# Minibinder variants against a Bacillaceae protein

The target was the Regulator of ribonuclease activity B domain-containing protein from Bacillaceae.

Target sequence: MLEKVHERQEREKQDIETLTALKKAGSNLTKAHYLEHYFLVDTIEIAEKIADVLHVKGYDIYEPSEQLSEDGLSYYVFIVGKNCIPTKENVWKETKYMAELAVLYSGTCNSYDGWETQVVE

Starting binder: MKTIRIVQLGSYLVELIETQEGDAPPEVSPVVLNKDIELDELALELPKKFGDDPEVREQFRKAIRAQ

Co-folded model of the target and the binder:
């Protein structure tokens, strides 16, 4: 049930590319950035389980939004947010944890859809 | 005023540049940073409606993932 090696390698590579892009866009990476992490899950029950764990860990939890796939099946997207000084080590630790929660509660790391943040000069 | 967001989205890395001058409506320009692709009309127009609407943000993310 763990994330496969190539999935982890791709996630870690993309995190580095994101940090590089932040720096090029003018971010001061020694300052806290508010990182917003996205999850896409099949049921509201899965969303609530992941959200409860992350709430205990200090993340802000945003209300899940019901969406329809092209096949007409519903799914839920939600965001969790927290300030983080975005060093490589901190970001990799966080995104690993998010991927692990996705595997544990939804059965696939693909339910974790990455993160975004605003440039902080 | 200029603000910039960096967004991971599937295999894409997207920069959202919002500029607002005076009382004019803000302009939001998405740029894909890590692939040489042409965004379709939906992906270019949705950021202009972002505001605080999570539905529009999710529609944008869906449009990018479909590229």
């Amino acid at each position: 049930m763990l994330e496969k090696v190539h999935e982890r390698q791709e996630r870690e590579k993309q995190d580095i590319e994101t940090l590089t892009a932040l720096k090029k866009a003018g971010s001061n990476l020694t300052k806290a950035h508010y990182l917003e992490h996205y999850f896409l899950v099949d049921t509201i029950e899965i969303a609530e389980k992941i959200a409860d764990v992350l709430h205990v860990k200090g993340y802000d939890i945003y209300e899940p939004s019901e969406q329809l796939s092209e096949d007409g099946l519903s799914y839920y997207v939600f965001i969790v947010g927290k300030n983080c000084i975005p060093t490589k080590e901190n970001v990799w630790k966080e995104t690993k944890y998010m991927a692990e929660l996705a595997v544990l509660y939804s059965g696939t790391c693909n339910s974790y859809d990455g993160w975004e943040t605003q440039v902080v000069e | 005023m200029k603000t910039i967001r960096i967004v991971q989205l599937g295999s894409y890395l997207v920069e959202l540049i919002e500029t607002q001058e005076g009382d004019a409506p803000p302009e939001v320009s998405p740029v894909v940073l890590n692939k040489d692709i042409e965004l379709d009309e939906l992906a270019l127009e949705l950021p202009k409606k972002f505001g605080d609407d999570p539905e529009v943000r999710e529609q944008f993310r869906k449009a990018i993932r479909a590229q």

All structures and binding effects here were model predictions, and experiments might show otherwise.

## The end of strand 1 and its loop

Round 1 tested L9→T, with which the binder was expected to bind far less tightly than the template (the best design so far, here the starting one). L9, on binder strand 1, had only grazed target Q14 and D113. The variant could not be placed reliably, so contacts did not explain the loss.

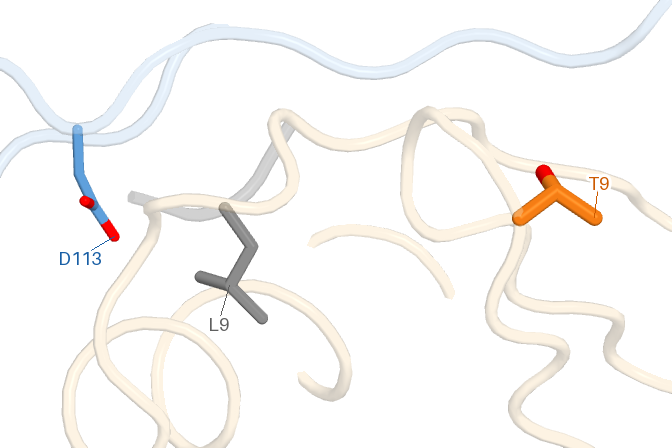
L9→T overlaid on the template pose near target D113, with the old side chain gray, the new one orange and target residues blue. In every panel, a dashed line is a polar contact in that particular model; a bond that most other predictions lack is treated as absent in the text.

When round 2 introduced G10→I, the predicted verdict was severe impairment. The backbone of this loop glycine had hydrogen-bonded to target Q14, and no dependable pose emerged for the variant. Glycine allows backbone angles that other residues resist, which the loop may have needed.

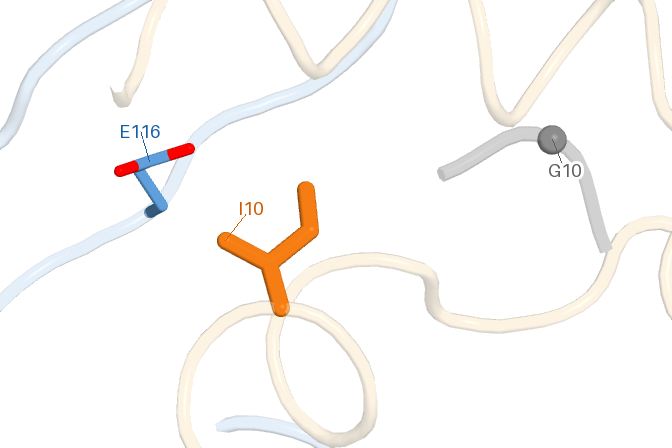
G10→I overlaid on the template pose near target E116.

## Helix 2

Compared with the template, the binder carrying E58→L in round 3 showed little change in computed affinity, and E58 stayed. Glutamate had rested against target Q67 and V77 and hydrogen-bonded to Y75. Leucine lay against target Y38 and V77, perhaps offsetting the lost bond with nonpolar contact.

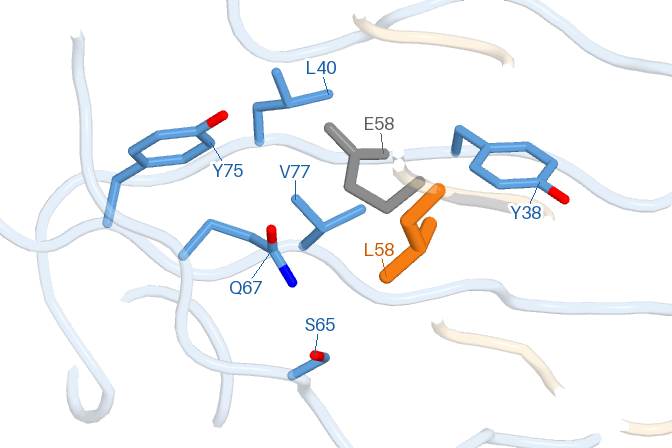
E58→L among target Y38, Q67, Y75 and V77.

## Along strand 1 and into the loop

With T3→V included in round 4, the binder was predicted to outbind the template. Threonine had brushed target Q118, whereas valine settled against A25 on a target helix. Exchanging a hydroxyl for a methyl plausibly suited that nonpolar spot. Binder I4 lost its packing, while binder G10 gained a backbone-to-backbone hydrogen bond with target D113. This variant became the template.

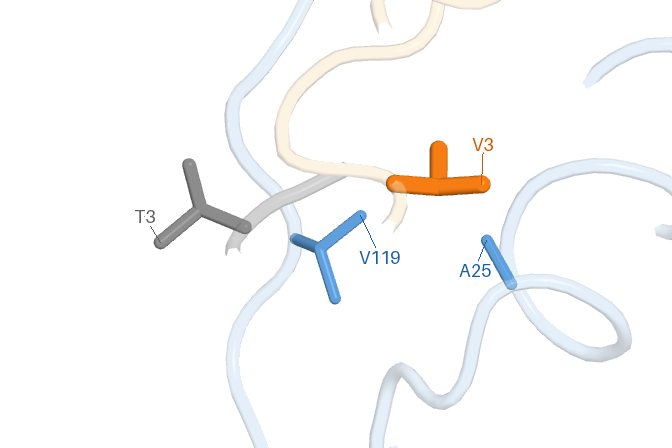
T3→V near target A25 and V119, with the old binder overlaid on the new pose.

With R5→V in round 5, the binder was expected to bind less tightly. Arginine had formed salt bridges with target E36 and E116. Valine still touched target E116 and Q118, but the pose shifted and both bridges vanished, suggesting that this acidic patch favored a positive partner.

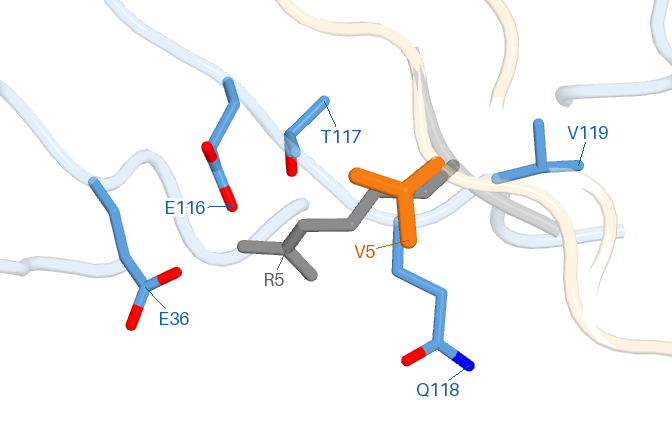
R5→V beside target E36, E116 and Q118.

Round 6 introduced L9→K, and the modelled verdict was impairment. Leucine had skimmed target D113, whereas lysine reached target Y38, packing and hydrogen-bonding there. The pose moved, however, and binder Q8 lost its hydrogen bonds to target D15 and T18. The new contact may have cost more than it supplied.

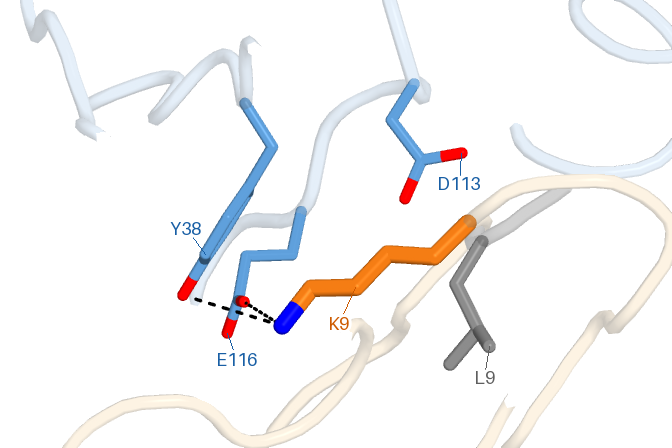
L9→K with target Y38, D113 and E116.

Relative to the template, G10→Y in round 7 brought a large loss of predicted affinity. In this template, the glycine backbone hydrogen-bonded to target D113, while tyrosine scarcely met D113 or Q14. The effects reached helix 2, where binder R61 lost its salt bridge to target E116. The loop apparently accommodated a bulky ring poorly.

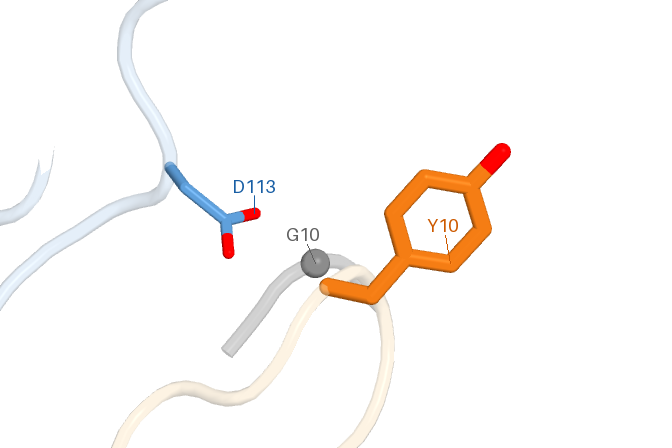
G10→Y beside target D113.

Carrying V3→F in round 8, the binder was predicted to underperform the template. Phenylalanine lay against target Q118 instead of A25, and binder R57 lost a salt bridge to target E36. Nonpolar character alone seemed insufficient, and the ring was probably too large for the spot valine had occupied.

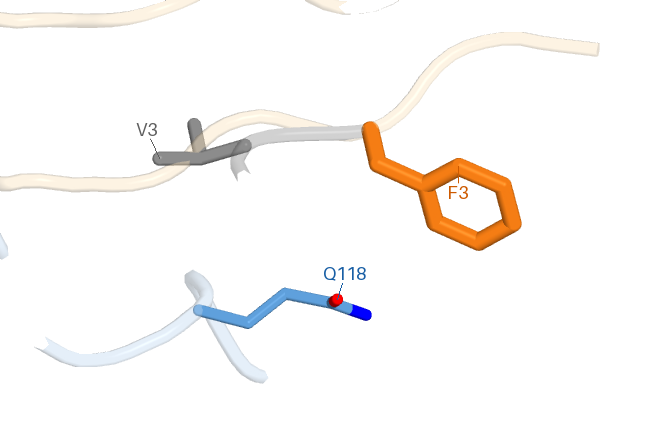
V3→F near target Q118, with the old binder overlaid on the new pose.

With Q8→V in round 9, much weaker binding was expected. Glutamine had hydrogen-bonded to D15 and T18 on the target helix while its backbone paired with target W115. Valine leaned on target Q14 and T18 but made none of those bonds. A short nonpolar group seemed unable to replace this link between helix and strand.

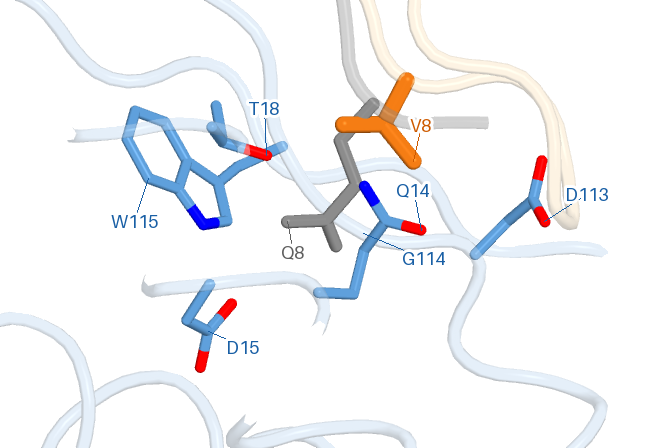
Q8→V among target Q14, D15, T18 and W115.

When G10→K was introduced in round 10, the computed verdict was weaker binding. The lysine backbone hydrogen-bonded to target Q14, giving up glycine's bonds to target D113. No salt bridge formed despite that nearby acid, which suggested that backbone geometry mattered more here than charge.

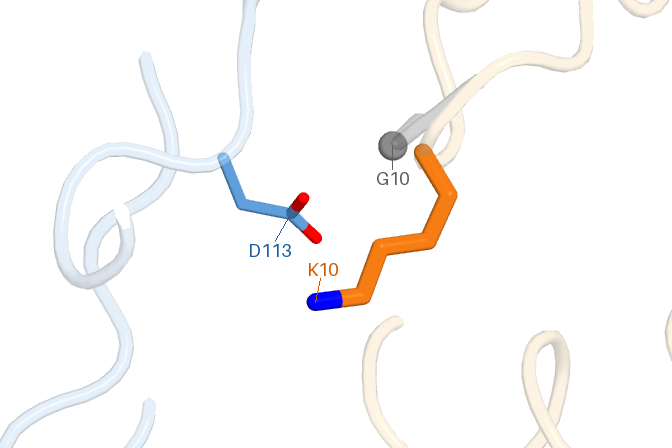
G10→K beside target D113.

Against the template, the binder carrying Q8→R in round 11 showed a loss of predicted affinity. Arginine kept hydrogen bonds to target T18 and W115, and added one to the Q14 backbone and a salt bridge to E17, but lost the bond to D15. Retaining part of the polar network may explain why it suffered less than valine.

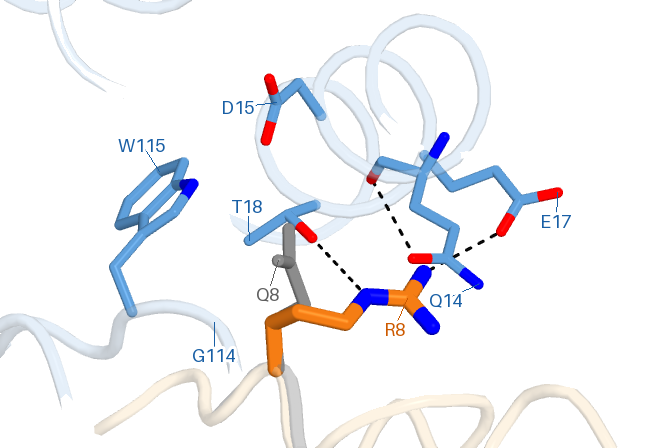
Q8→R among target Q14, D15, E17, T18 and W115.

With L9→M in place in round 12, the binder was predicted to track the template closely, and the mutation was not kept. Methionine, another nonpolar residue, grazed target D113 just as leucine had. New hydrogen bonds from binder E55 to target S65 and Q67 brought no evident benefit.

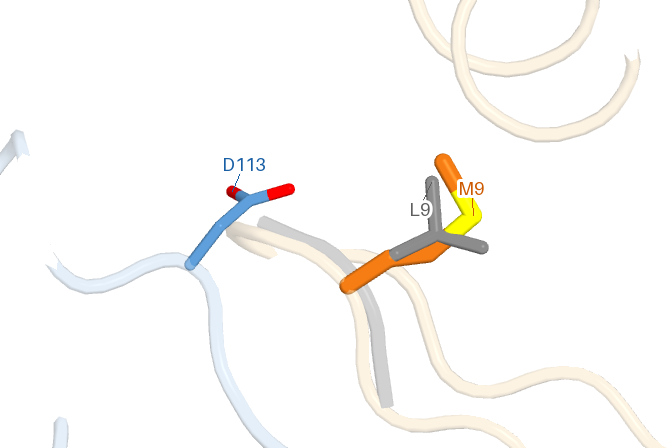
L9→M beside target D113.

With R5→P in round 13, the binder was expected to bind far less tightly. Proline lost the salt bridges to target E36 and E116 and hardly touched the target strand from E116 to Q118. Its ring restricts the backbone and leaves no amide hydrogen, so distortion of strand 1 probably compounded the loss of charge.

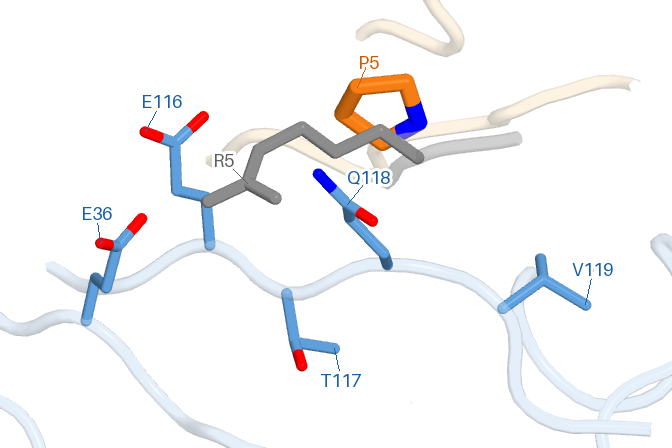
R5→P with target E36, E116, T117 and Q118.

Round 14 introduced I6→N, and the predicted verdict was heavy impairment. Like isoleucine, asparagine sat against target A21 and L22 and paired its backbone with T117. These unchanged contacts did not explain the result. The likely cost was burying a polar amide against side chains that offered it no hydrogen bonds.

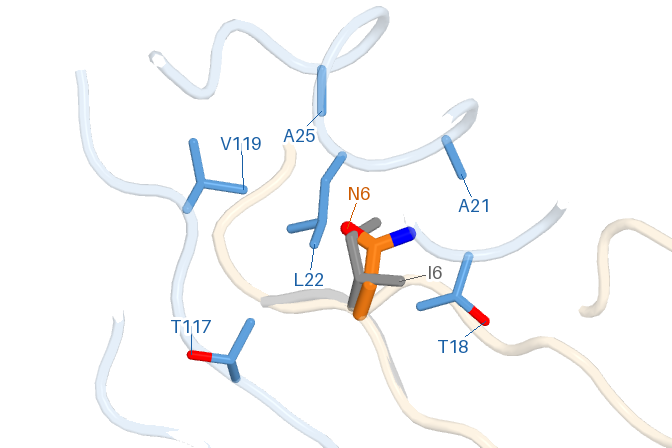
I6→N among target A21, L22 and T117.

In comparison to the template, the binder carrying L9→T in round 15 showed a gain in predicted affinity, and it became the new template. Threonine hydrogen-bonded to target D113, which leucine had only brushed, although binder G10 lost its bond to the D113 backbone. The same mutation had fared badly in round 1, when the binder differed only in having T3. Its benefit therefore seemed to depend on V3, perhaps through the seating of the strand.

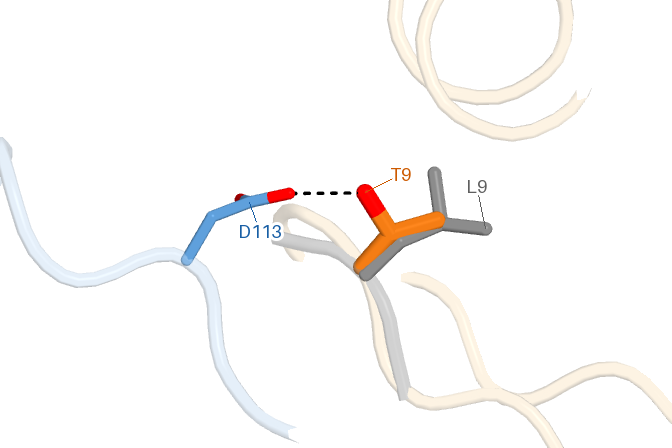
L9→T beside target D113.

## Around target E116 and T117

With F50→Y included in round 16, the binder was expected to bind about as well as the template, which stayed unchanged. This loop phenylalanine had barely reached target E116, whereas tyrosine packed against it and donated a hydrogen bond. That bond may merely have replaced one with water.

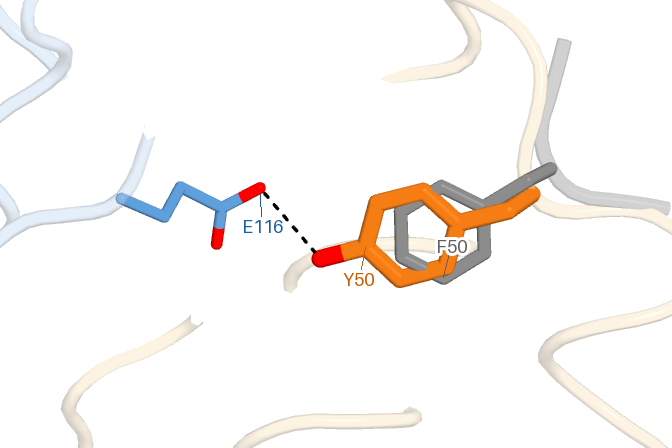
F50→Y beside target E116.

With I6→S in round 17, the binder was expected to bind much less tightly. Isoleucine had seated strand 1 against target A21, L22 and T117, but the variant gave no trustworthy pose to inspect. Serine is small and polar, so the result, like that for asparagine, suggested a need for nonpolar bulk.

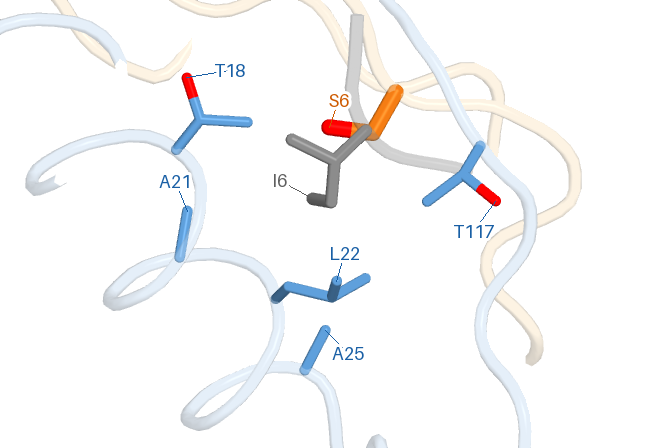
I6→S overlaid on the template pose near target A21, L22 and T117.

## The whole interface

The best design carried T3→V/L9→T and was predicted to bind far better than the starting binder.

Final binder: MKVIRIVQTGSYLVELIETQEGDAPPEVSPVVLNKDIELDELALELPKKFGDDPEVREQFRKAIRAQ

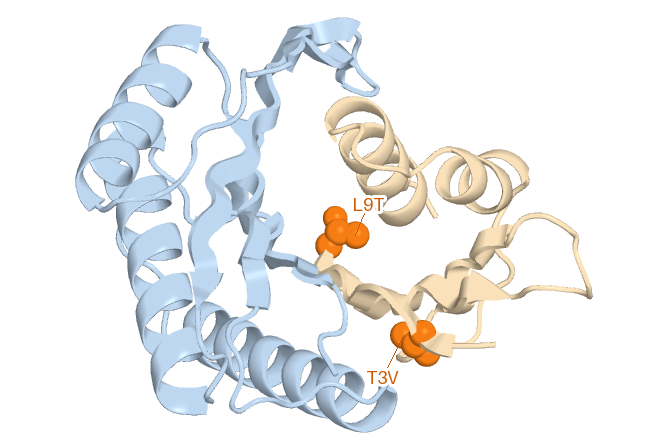
The final complex, with the target pale blue, the binder pale orange and the side chains changed by T3→V/L9→T as orange spheres.

The predictions favored a binder whose first strand paired with the target backbone at W115, T117 and V119. Along that strand, they preferred a compact nonpolar V3 against target A25, a positive R5 by target E36 and E116, and a hydrophobic I6 against target A21 and L22. Binder Q8 supplied an amide for target D15 and T18, while T9, in the presence of V3, offered a hydroxyl to target D113. Glycine did best at loop position 10. Helix 2 added salt bridges from binder R57, R61 and R65 to the target's acidic residues, though these arginines were never varied.

The mutations tried at binder positions 50 and 58 made little difference. The predictions disfavored a large ring at position 3, loss of charge or a proline at 5, polar residues at 6, valine or arginine at 8, lysine at 9, and every side chain tried at 10.